# Side-chain replacements in an antibody Fv against a Methanosarcinales methylase

The target was a methylase from Methanosarcinales, possibly a single domain of it: MAPISYRNAFVSIENDVYEPAEDSFLLADVAIDRISDGMKVLEMGVGSGFVSAVVAANKNVEPTGCDINPDALECAYKNGIQVFRSNLFGGLTKKAYFDVILFNPPYLPTSEEEKLEGWLNYAFDGGVEGRDIIATFFAEVSDYLKPGGSVLLFISSLTGRREVFDIMEREGFSAYVVAETRSFFEKLMVIECKHNC

The starting Fv, numbered sequentially along its heavy (H:) and light (L:) chains, was: VH: QVQLQQSGPRLVRPSQTLSLTCAISGDSITRVYSFDSWIRQSPSRGLEWLGRTGPSKSGGNEYAVSVKSRITVNPDTSRNQFTLQLNSVTPEDTALYYCARALFIGIRDKGMYWGQGTLVTVSS VL: QSALTQPASVSGSPGQSITISCTGTSSDNLKYSYVTWYQQHPDKAPKVLLYYDSRRPSGVSSRFSGSKSGNTASLTISGLQAEDQADYHCSSLLDDDEVVFGGGTKLTVL

Co-folded model of the target and the binder:
Amino acid sequence: MAPISYRNAFVSIENDVYEPAEDSFLLADVAIDRISDGMKVLEMGVGSGFVSAVVAANKNVEPTGCDINPDALECAYKNGIQVFRSNLFGGLTKKAYFDVILFNPPYLPTSEEEKLEGWLNYAFDGGVEGRDIIATFFAEVSDYLKPGGSVLLFISSLTGRREVFDIMEREGFSAYVVAETRSFFEKLMVIECKHNC
Amino acid sequence: QVQLQQSGPRLVRPSQTLSLTCAISGDSITRVYSFDSWIRQSPSRGLEWLGRTGPSKSGGNEYAVSVKSRITVNPDTSRNQFTLQLNSVTPEDTALYYCARALFIGIRDKGMYWGQGTLVTVSS
Amino acid sequence: QSALTQPASVSGSPGQSITISCTGTSSDNLKYSYVTWYQQHPDKAPKVLLYYDSRRPSGVSSRFSGSKSGNTASLTISGLQAEDQADYHCSSLLDDDEVVFGGGTKLTVL
């Protein structure tokens, strides 16, 4: 288990839980910039609780996290994050509740040969097109946001920026890239998404 | 195991079009979270990125400014391959040409696979 | 010339540490861009040693490490071995969506 210190947060990572990486760091940096004290915050796919822990360490906010992976929930709980089990929105009951929803969707390919064992596969399985989980998320998310609420979405340029923006526009969201870091292979981006109605 | 196999001519005359093919085995060209690139290497300019496919493989290609007016990179999903076409070549285009596939196995693990290289000479 | 500058050559003796630099020619080239490092042995394609400035792919020795300060990225090879004799390249994606490689550094193991 490798402890991580970042932006006043200290997080311990259990085996079989996604270790924070460059995607996590960029989303956390944007989150502490965009979240104000007192906001209701959900992290979809909470993982180890790293992003939520960074938010809680820098803002007077107690984020709630959800995940399908029970090992992730246990890890996030041990890192001080309030958690519950959910497959996307299936475990949520409160409508129009969150000011900000954080989402770092899975990256991995979905062919039978490349599927991972156990719960980790669910966290990384993005469908054949790599955008299926994102489409499902945006079809439902507006019901759980307060008026004026927003989504902070992480994507890589490998996910297909235009295609992701088309999904969001089709579901009635305005979207803006609010942070970007570049590498040879890709641009890492955080997108702020607001529902137009 | 992902492998890239290059094919194409080793000698091209000035003003003609250089065409190279990169066949992918062990993976689908339509695999999400991937880019397919052409890169060349010469003693005078070192490694030069020439261009890459967009992530959807149906558009959004990016090309280096130095060759943008003359280059096309085309995915061929039916043959699981991608091609380079470089028009109006000159001796300055003489180089060792590589194809490369970059893909994510996870944010912390990048796969980058290269073809074997094709030395292309442009001369009369 | 390339937008990324590397020394043309470096040398070291077995067991020593050496550092190869990669500096943007414009002052902000690498401030918002990660560097990828490659090793290239003679007659072979490059292979990735580090990406995101410092992250090692599976199978790359921990003797290879990377850092970045401001507009300069550094590759450090500790415990130098004969098989480390190779060319080393850096690359990044710059502001104009241009993928650029440095000029390369020849490492000689003495």

Every structure and outcome below reflects how a prediction model saw the interface, and none was measured in a laboratory.

## L:Tyr52→Asn

Replacing L:Tyr52 in CDR-L2 with asparagine made binding more likely, by the model. The tyrosine had rested against the target's Glu22 and Ser183, whereas asparagine hydrogen-bonded to both, suggesting that a small amide suited this polar patch. The pose shifted, and the mutant became the working design.

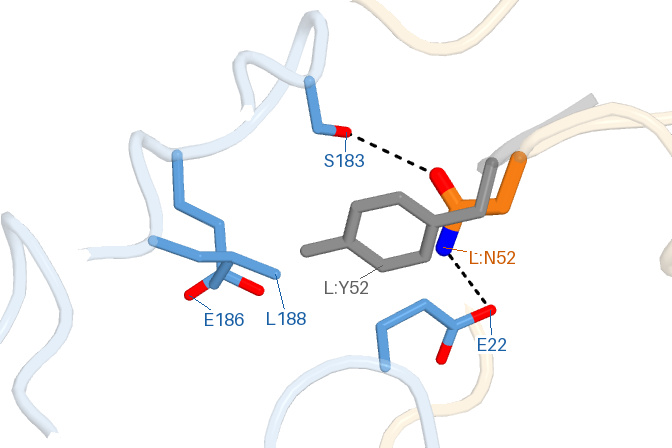
L:Tyr52→Asn, with the old side chain gray, the new one orange, and target residues including Glu22 and Ser183 blue. In every panel, a dashed line is a polar contact in that particular model; the text follows the consensus of the predictions, so the two can differ.

## H:Ile107→Val and L:Arg55→Met

Together, H:Ile107→Val in CDR-H3 and L:Arg55→Met in CDR-L2 were expected to hurt. In an altered pose, valine met the target's Ala21, but methionine lost the arginine's salt bridge to target Glu22. That loss may have mattered, although H:Lys110 picked up a bridge to the same glutamate.

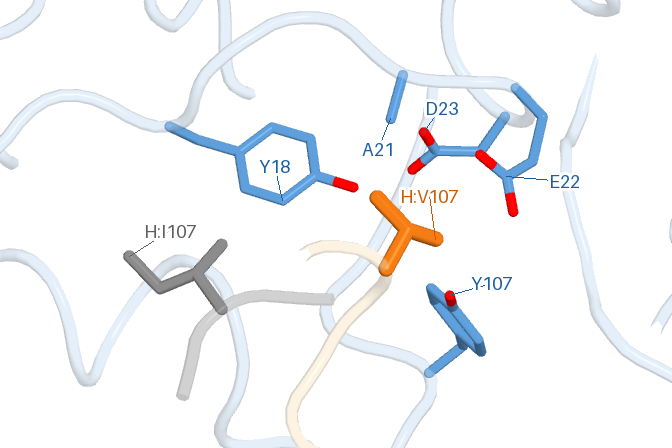
H:Ile107→Val near target Tyr18 and Ala21, with the old binder laid onto the new pose.

## H:Gly111→Met and L:Tyr34→His

The mutant combining H:Gly111→Met in CDR-H3 with L:Tyr34→His in CDR-L1 was less likely to bind, by the model. Methionine found no lasting partner. Histidine kept the backbone hydrogen bond to target Arg182 but lost the tyrosine's packing against Glu22 and Thr181, a possible cost of the smaller ring.

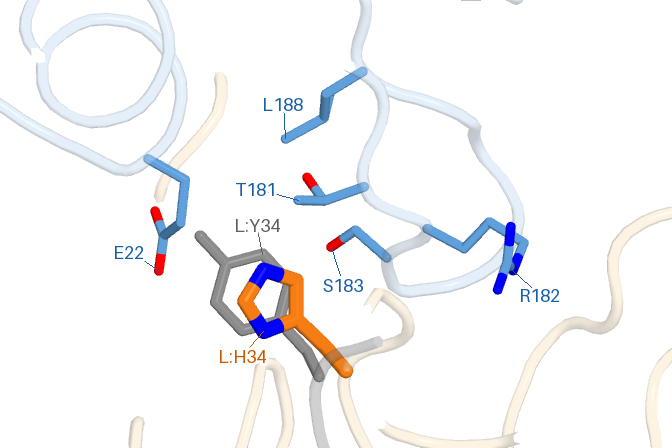
L:Tyr34→His beside target Glu22, Thr181, Arg182 and Ser183.

## H:Arg108→Lys

H:Arg108→Lys in CDR-H3 left predicted binding about the same. Arginine had hydrogen-bonded to the target's Tyr18 and Tyr107 and paired with Asp23. In a shifted pose, lysine paired with Glu19 and lay against Ala21, so one salt bridge apparently substituted for another. Arginine was retained.

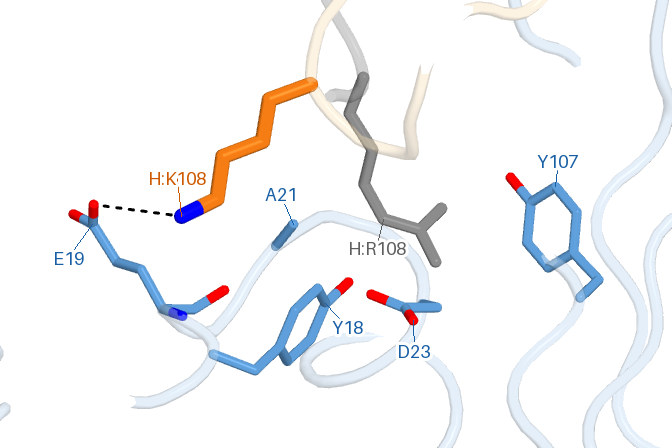
H:Arg108→Lys among target Tyr18, Glu19, Ala21, Asp23 and Tyr107.

## L:Tyr32→Leu and L:Ser33→Gln

The adjacent CDR-L1 replacements L:Tyr32→Leu and L:Ser33→Gln were expected to hurt severely. Both original residues had hydrogen-bonded to target Arg182, the tyrosine through its backbone. The mutant could not be placed reliably on the target, so no new contacts were available to explain the result.

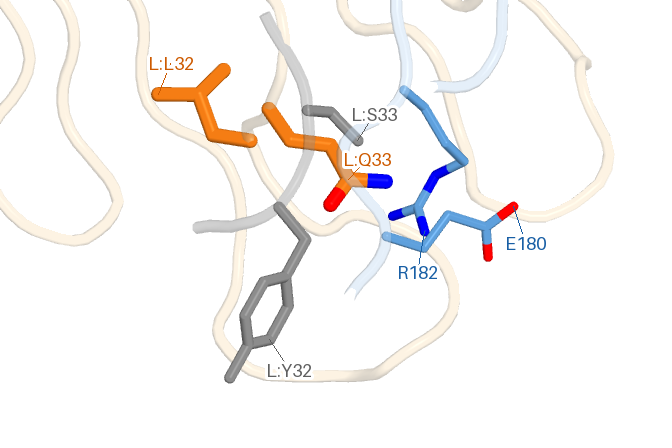
L:Tyr32→Leu and L:Ser33→Gln laid onto the earlier pose, near target Glu180 and Arg182.

## H:Gly111→Arg and L:Tyr32→Asn

With H:Gly111→Arg and L:Tyr32→Asn, the Fv was far more likely to bind, by the model. Local contacts explained little: arginine only grazed target Phe184, and asparagine kept the backbone bond to Arg182. However, the pose moved, and H:Ile107 gained packing against the target's Ala21, Asp23 and Tyr107. The benefit may therefore have been indirect, and neither replacement could be credited alone. Both entered the working design.

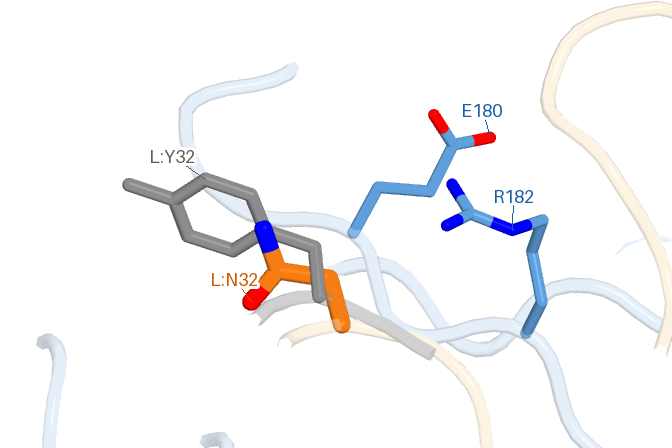
L:Tyr32→Asn beside target Glu180 and Arg182.

## L:Ser33→Asp

L:Ser33→Asp lowered the modelled likelihood of binding. Serine had simply rested against target Arg182, while aspartate added a salt bridge and a hydrogen bond to its backbone. The neighbouring L:Asn32 lost its own backbone bond to that arginine, which perhaps outweighed the new charge pair.

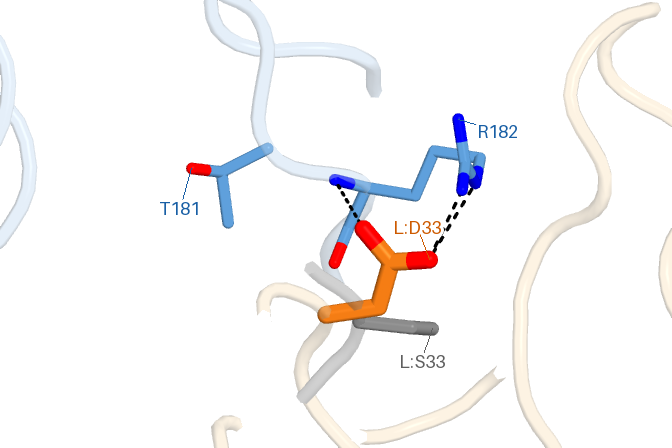
L:Ser33→Asp beside target Thr181 and Arg182.

## H:Lys57→Ala and H:Phe104→Val

Pairing H:Lys57→Ala in CDR-H2 with H:Phe104→Val in CDR-H3 was expected neither to help nor to hurt. Alanine gave up a salt bridge to target Glu129, and valine kept Leu158 but no longer reached Phe184, Phe185 or Glu186. New contacts, including H:Arg52 against target Phe185, may have compensated. Neither replacement was kept.

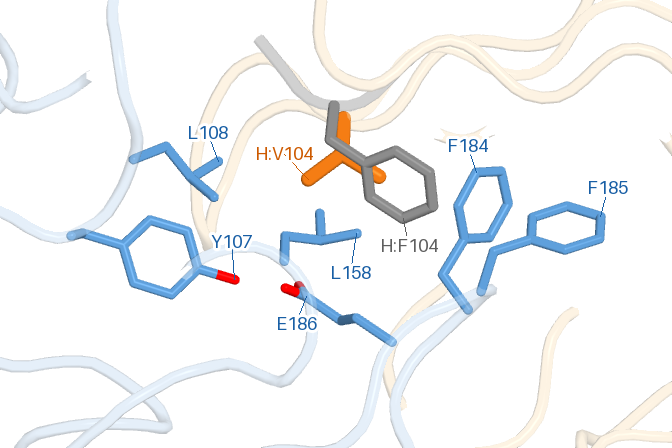
H:Phe104→Val near target Leu158, Phe184, Phe185 and Glu186.

## H:Phe35→Met

The CDR-H1 mutant H:Phe35→Met was about as likely to bind as the working design, by the model. Phenylalanine had touched the target's Leu158 and Phe185, and methionine held only the latter. A flexible hydrophobic side chain seemed adequate here, but it was not adopted.

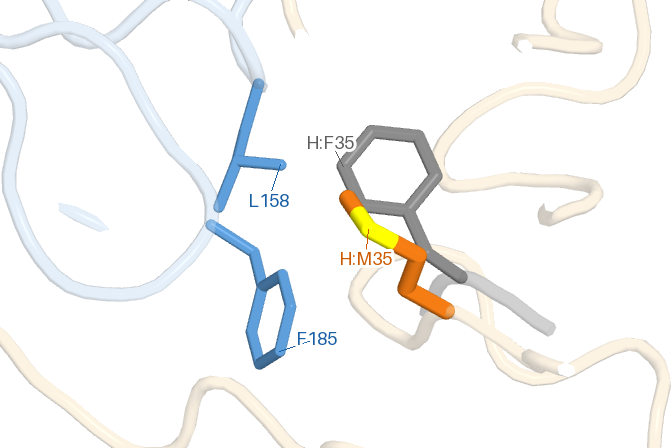
H:Phe35→Met with target Leu158 and Phe185.

## H:Gly106→Ile and H:Arg108→Ser

Introducing H:Gly106→Ile and H:Arg108→Ser into CDR-H3 was expected to hurt. Isoleucine reached target Pro109, while serine lost the arginine's salt bridge, by then with Glu19. Between them, H:Ile107 left the target's Ala21, Asp23 and Tyr107 for Leu108 and Pro109. Either the lost charge or the rearranged packing could have been responsible.

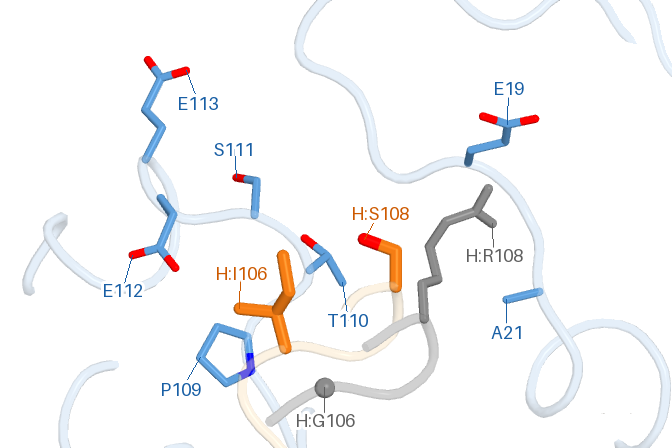
H:Gly106→Ile and H:Arg108→Ser near target Glu19, Ala21 and Pro109.

## H:Lys57→His and H:Gly106→Trp

By the model, H:Lys57→His with H:Gly106→Trp made binding less likely. Histidine lost the bridge to target Glu129. Tryptophan spread along target Pro109 to Glu112, where glycine had made no such contact, but H:Ile107 again parted from Ala21 and Asp23. Bulk at H:106 may have displaced its neighbour, although it was never tested alone.

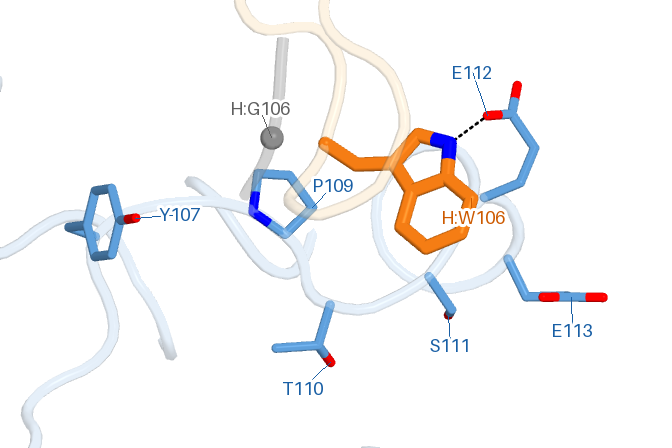
H:Gly106→Trp alongside target Pro109, Thr110, Ser111 and Glu112.

## H:Arg108→Trp

On its own, H:Arg108→Trp was expected to hurt. The indole lay against the target's Tyr18 and Phe124, replacing the Glu19 salt bridge and Ala21 contact. Since lysine had been tolerated and the serine-containing mutant had fared worse, positive charge appeared useful beside this acidic stretch.

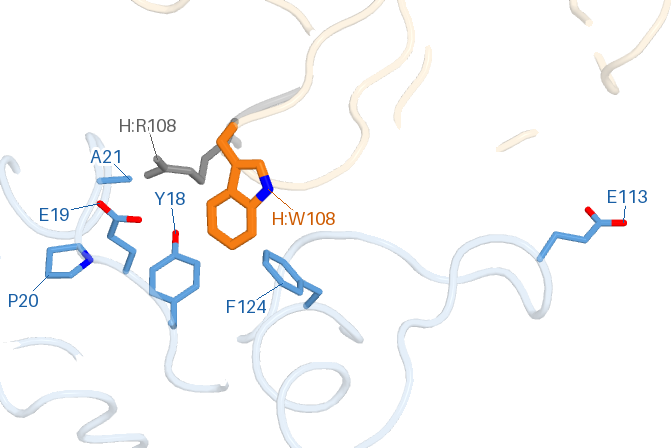
H:Arg108→Trp among target Tyr18, Glu19, Ala21 and Phe124.

## H:Phe35→His

The predicted chance of binding hardly moved with H:Phe35→His. Histidine stayed against target Leu158 and exchanged packing on Phe185 for a hydrogen bond to its backbone, apparently an even trade. The working design kept phenylalanine.

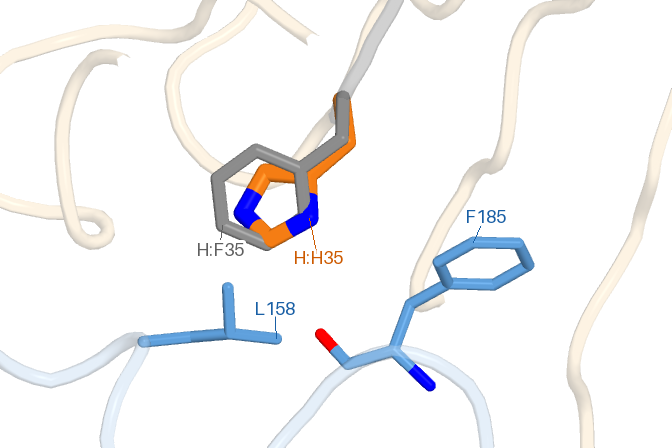
H:Phe35→His with target Leu158 and Phe185.

## L:Ser33→Glu

L:Ser33→Glu left the Fv far less likely to bind, by the model. Like aspartate, glutamate formed a salt bridge with target Arg182 while L:Asn32 lost its backbone bond there. This time the pose also shifted and L:Asp95 lost its bridge to Arg182. The longer acid seemed to compete for an arginine that was already well engaged.

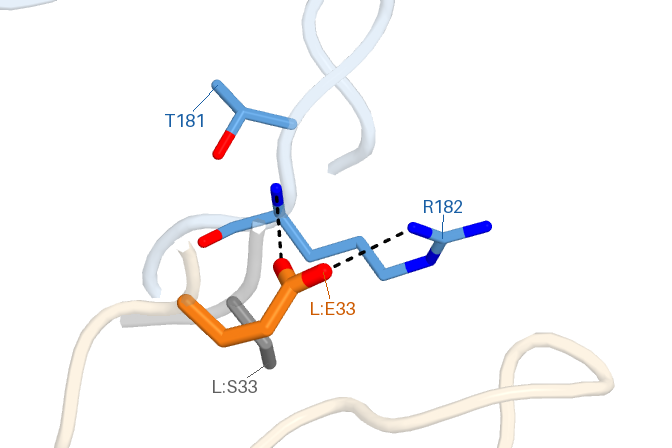
L:Ser33→Glu beside target Thr181 and Arg182.

## L:Leu94→Tyr

In CDR-L3, L:Leu94→Tyr was expected to make little difference. Both residues only brushed target Arg182, so the ring probably had little surface to use. The replacement was not carried forward.

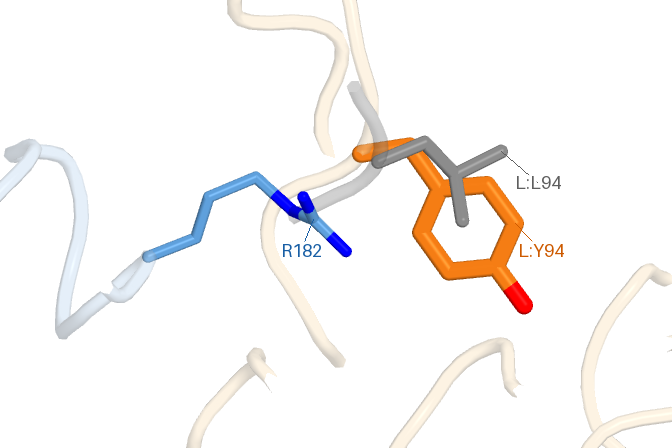
L:Leu94→Tyr near target Arg182.

## L:Asn32→Trp and L:Val99→Leu

Combining L:Asn32→Trp with L:Val99→Leu in CDR-L3 was roughly neutral, by the model. Tryptophan preserved the backbone bond to target Arg182, an interaction open to many side chains, and leucine met Phe185 as valine had. L:Ser33 and L:Thr36 lost packing without evident cost. The working design was unchanged.

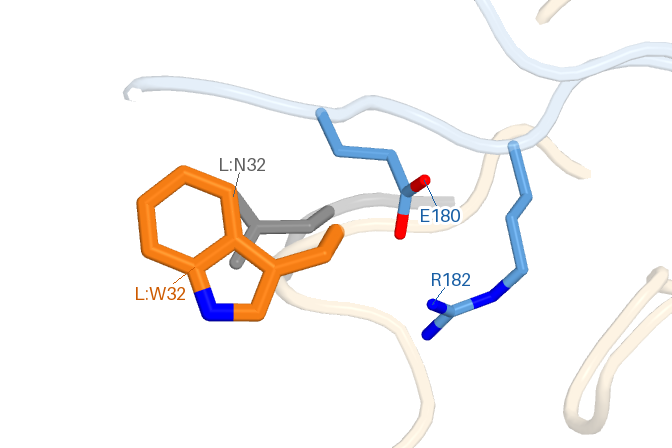
L:Asn32→Trp beside target Glu180 and Arg182.

## H:Ile107→Arg

The replacement H:Ile107→Arg was expected to hurt. Arginine gained a salt bridge to target Asp23 and hydrogen bonds to Asn104 and the backbones of Pro105 and Pro109, but lost isoleucine's contacts with Ala21 and Leu188. The polar gains may not have repaid the lost hydrophobic fit and the cost of stripping water from a charge.

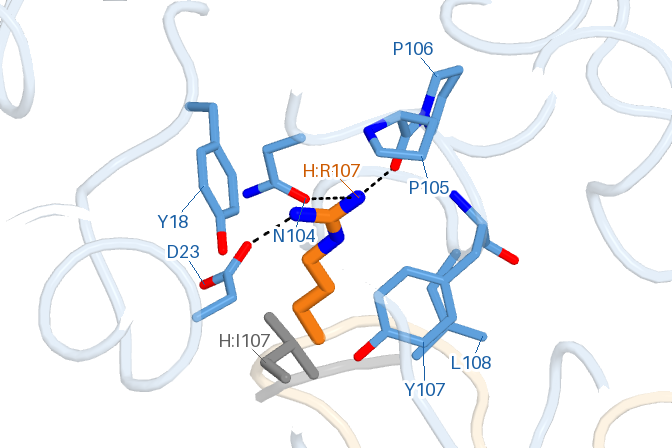
H:Ile107→Arg among target Tyr18, Asp23, Asn104, Pro105 and Tyr107.

## The design with L:Tyr52→Asn, H:Gly111→Arg and L:Tyr32→Asn

The best design overall carried these three replacements, had a confidently predicted interface and was, by the model, far more likely to bind than the start: VH: QVQLQQSGPRLVRPSQTLSLTCAISGDSITRVYSFDSWIRQSPSRGLEWLGRTGPSKSGGNEYAVSVKSRITVNPDTSRNQFTLQLNSVTPEDTALYYCARALFIGIRDKRMYWGQGTLVTVSS VL: QSALTQPASVSGSPGQSITISCTGTSSDNLKNSYVTWYQQHPDKAPKVLLYNDSRRPSGVSSRFSGSKSGNTASLTISGLQAEDQADYHCSSLLDDDEVVFGGGTKLTVL

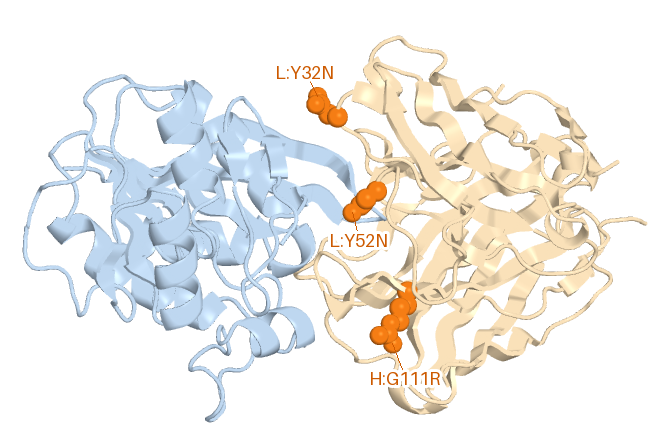
The final complex, with the target pale blue, the binder pale orange and side chains differing from the start as orange spheres.

The predictions favored a hydrophobic centre with polar margins. H:Phe35, H:Phe104, H:Met112 and L:Val99 covered the target's Leu158, Phe184 and Phe185, with methionine or histidine also acceptable at H:35. Around the target's Tyr18 to Asp23, the preferred arrangement had isoleucine at H:107, a positive charge at H:108 and a small hydrogen-bonding amide at L:52. L:Tyr34 and L:Arg55 also appeared worth keeping there, though each was changed only in a pair.

At target Arg182, the predictions favored backbone hydrogen bonds from L:32, L:34 and L:93, a salt bridge from L:Asp95 and a small, neutral serine at L:33. They argued against acids at L:33, arginine at H:107, tryptophan at H:108 and, less certainly, bulk at H:106. Added contacts were often expected to hurt when they displaced existing ones.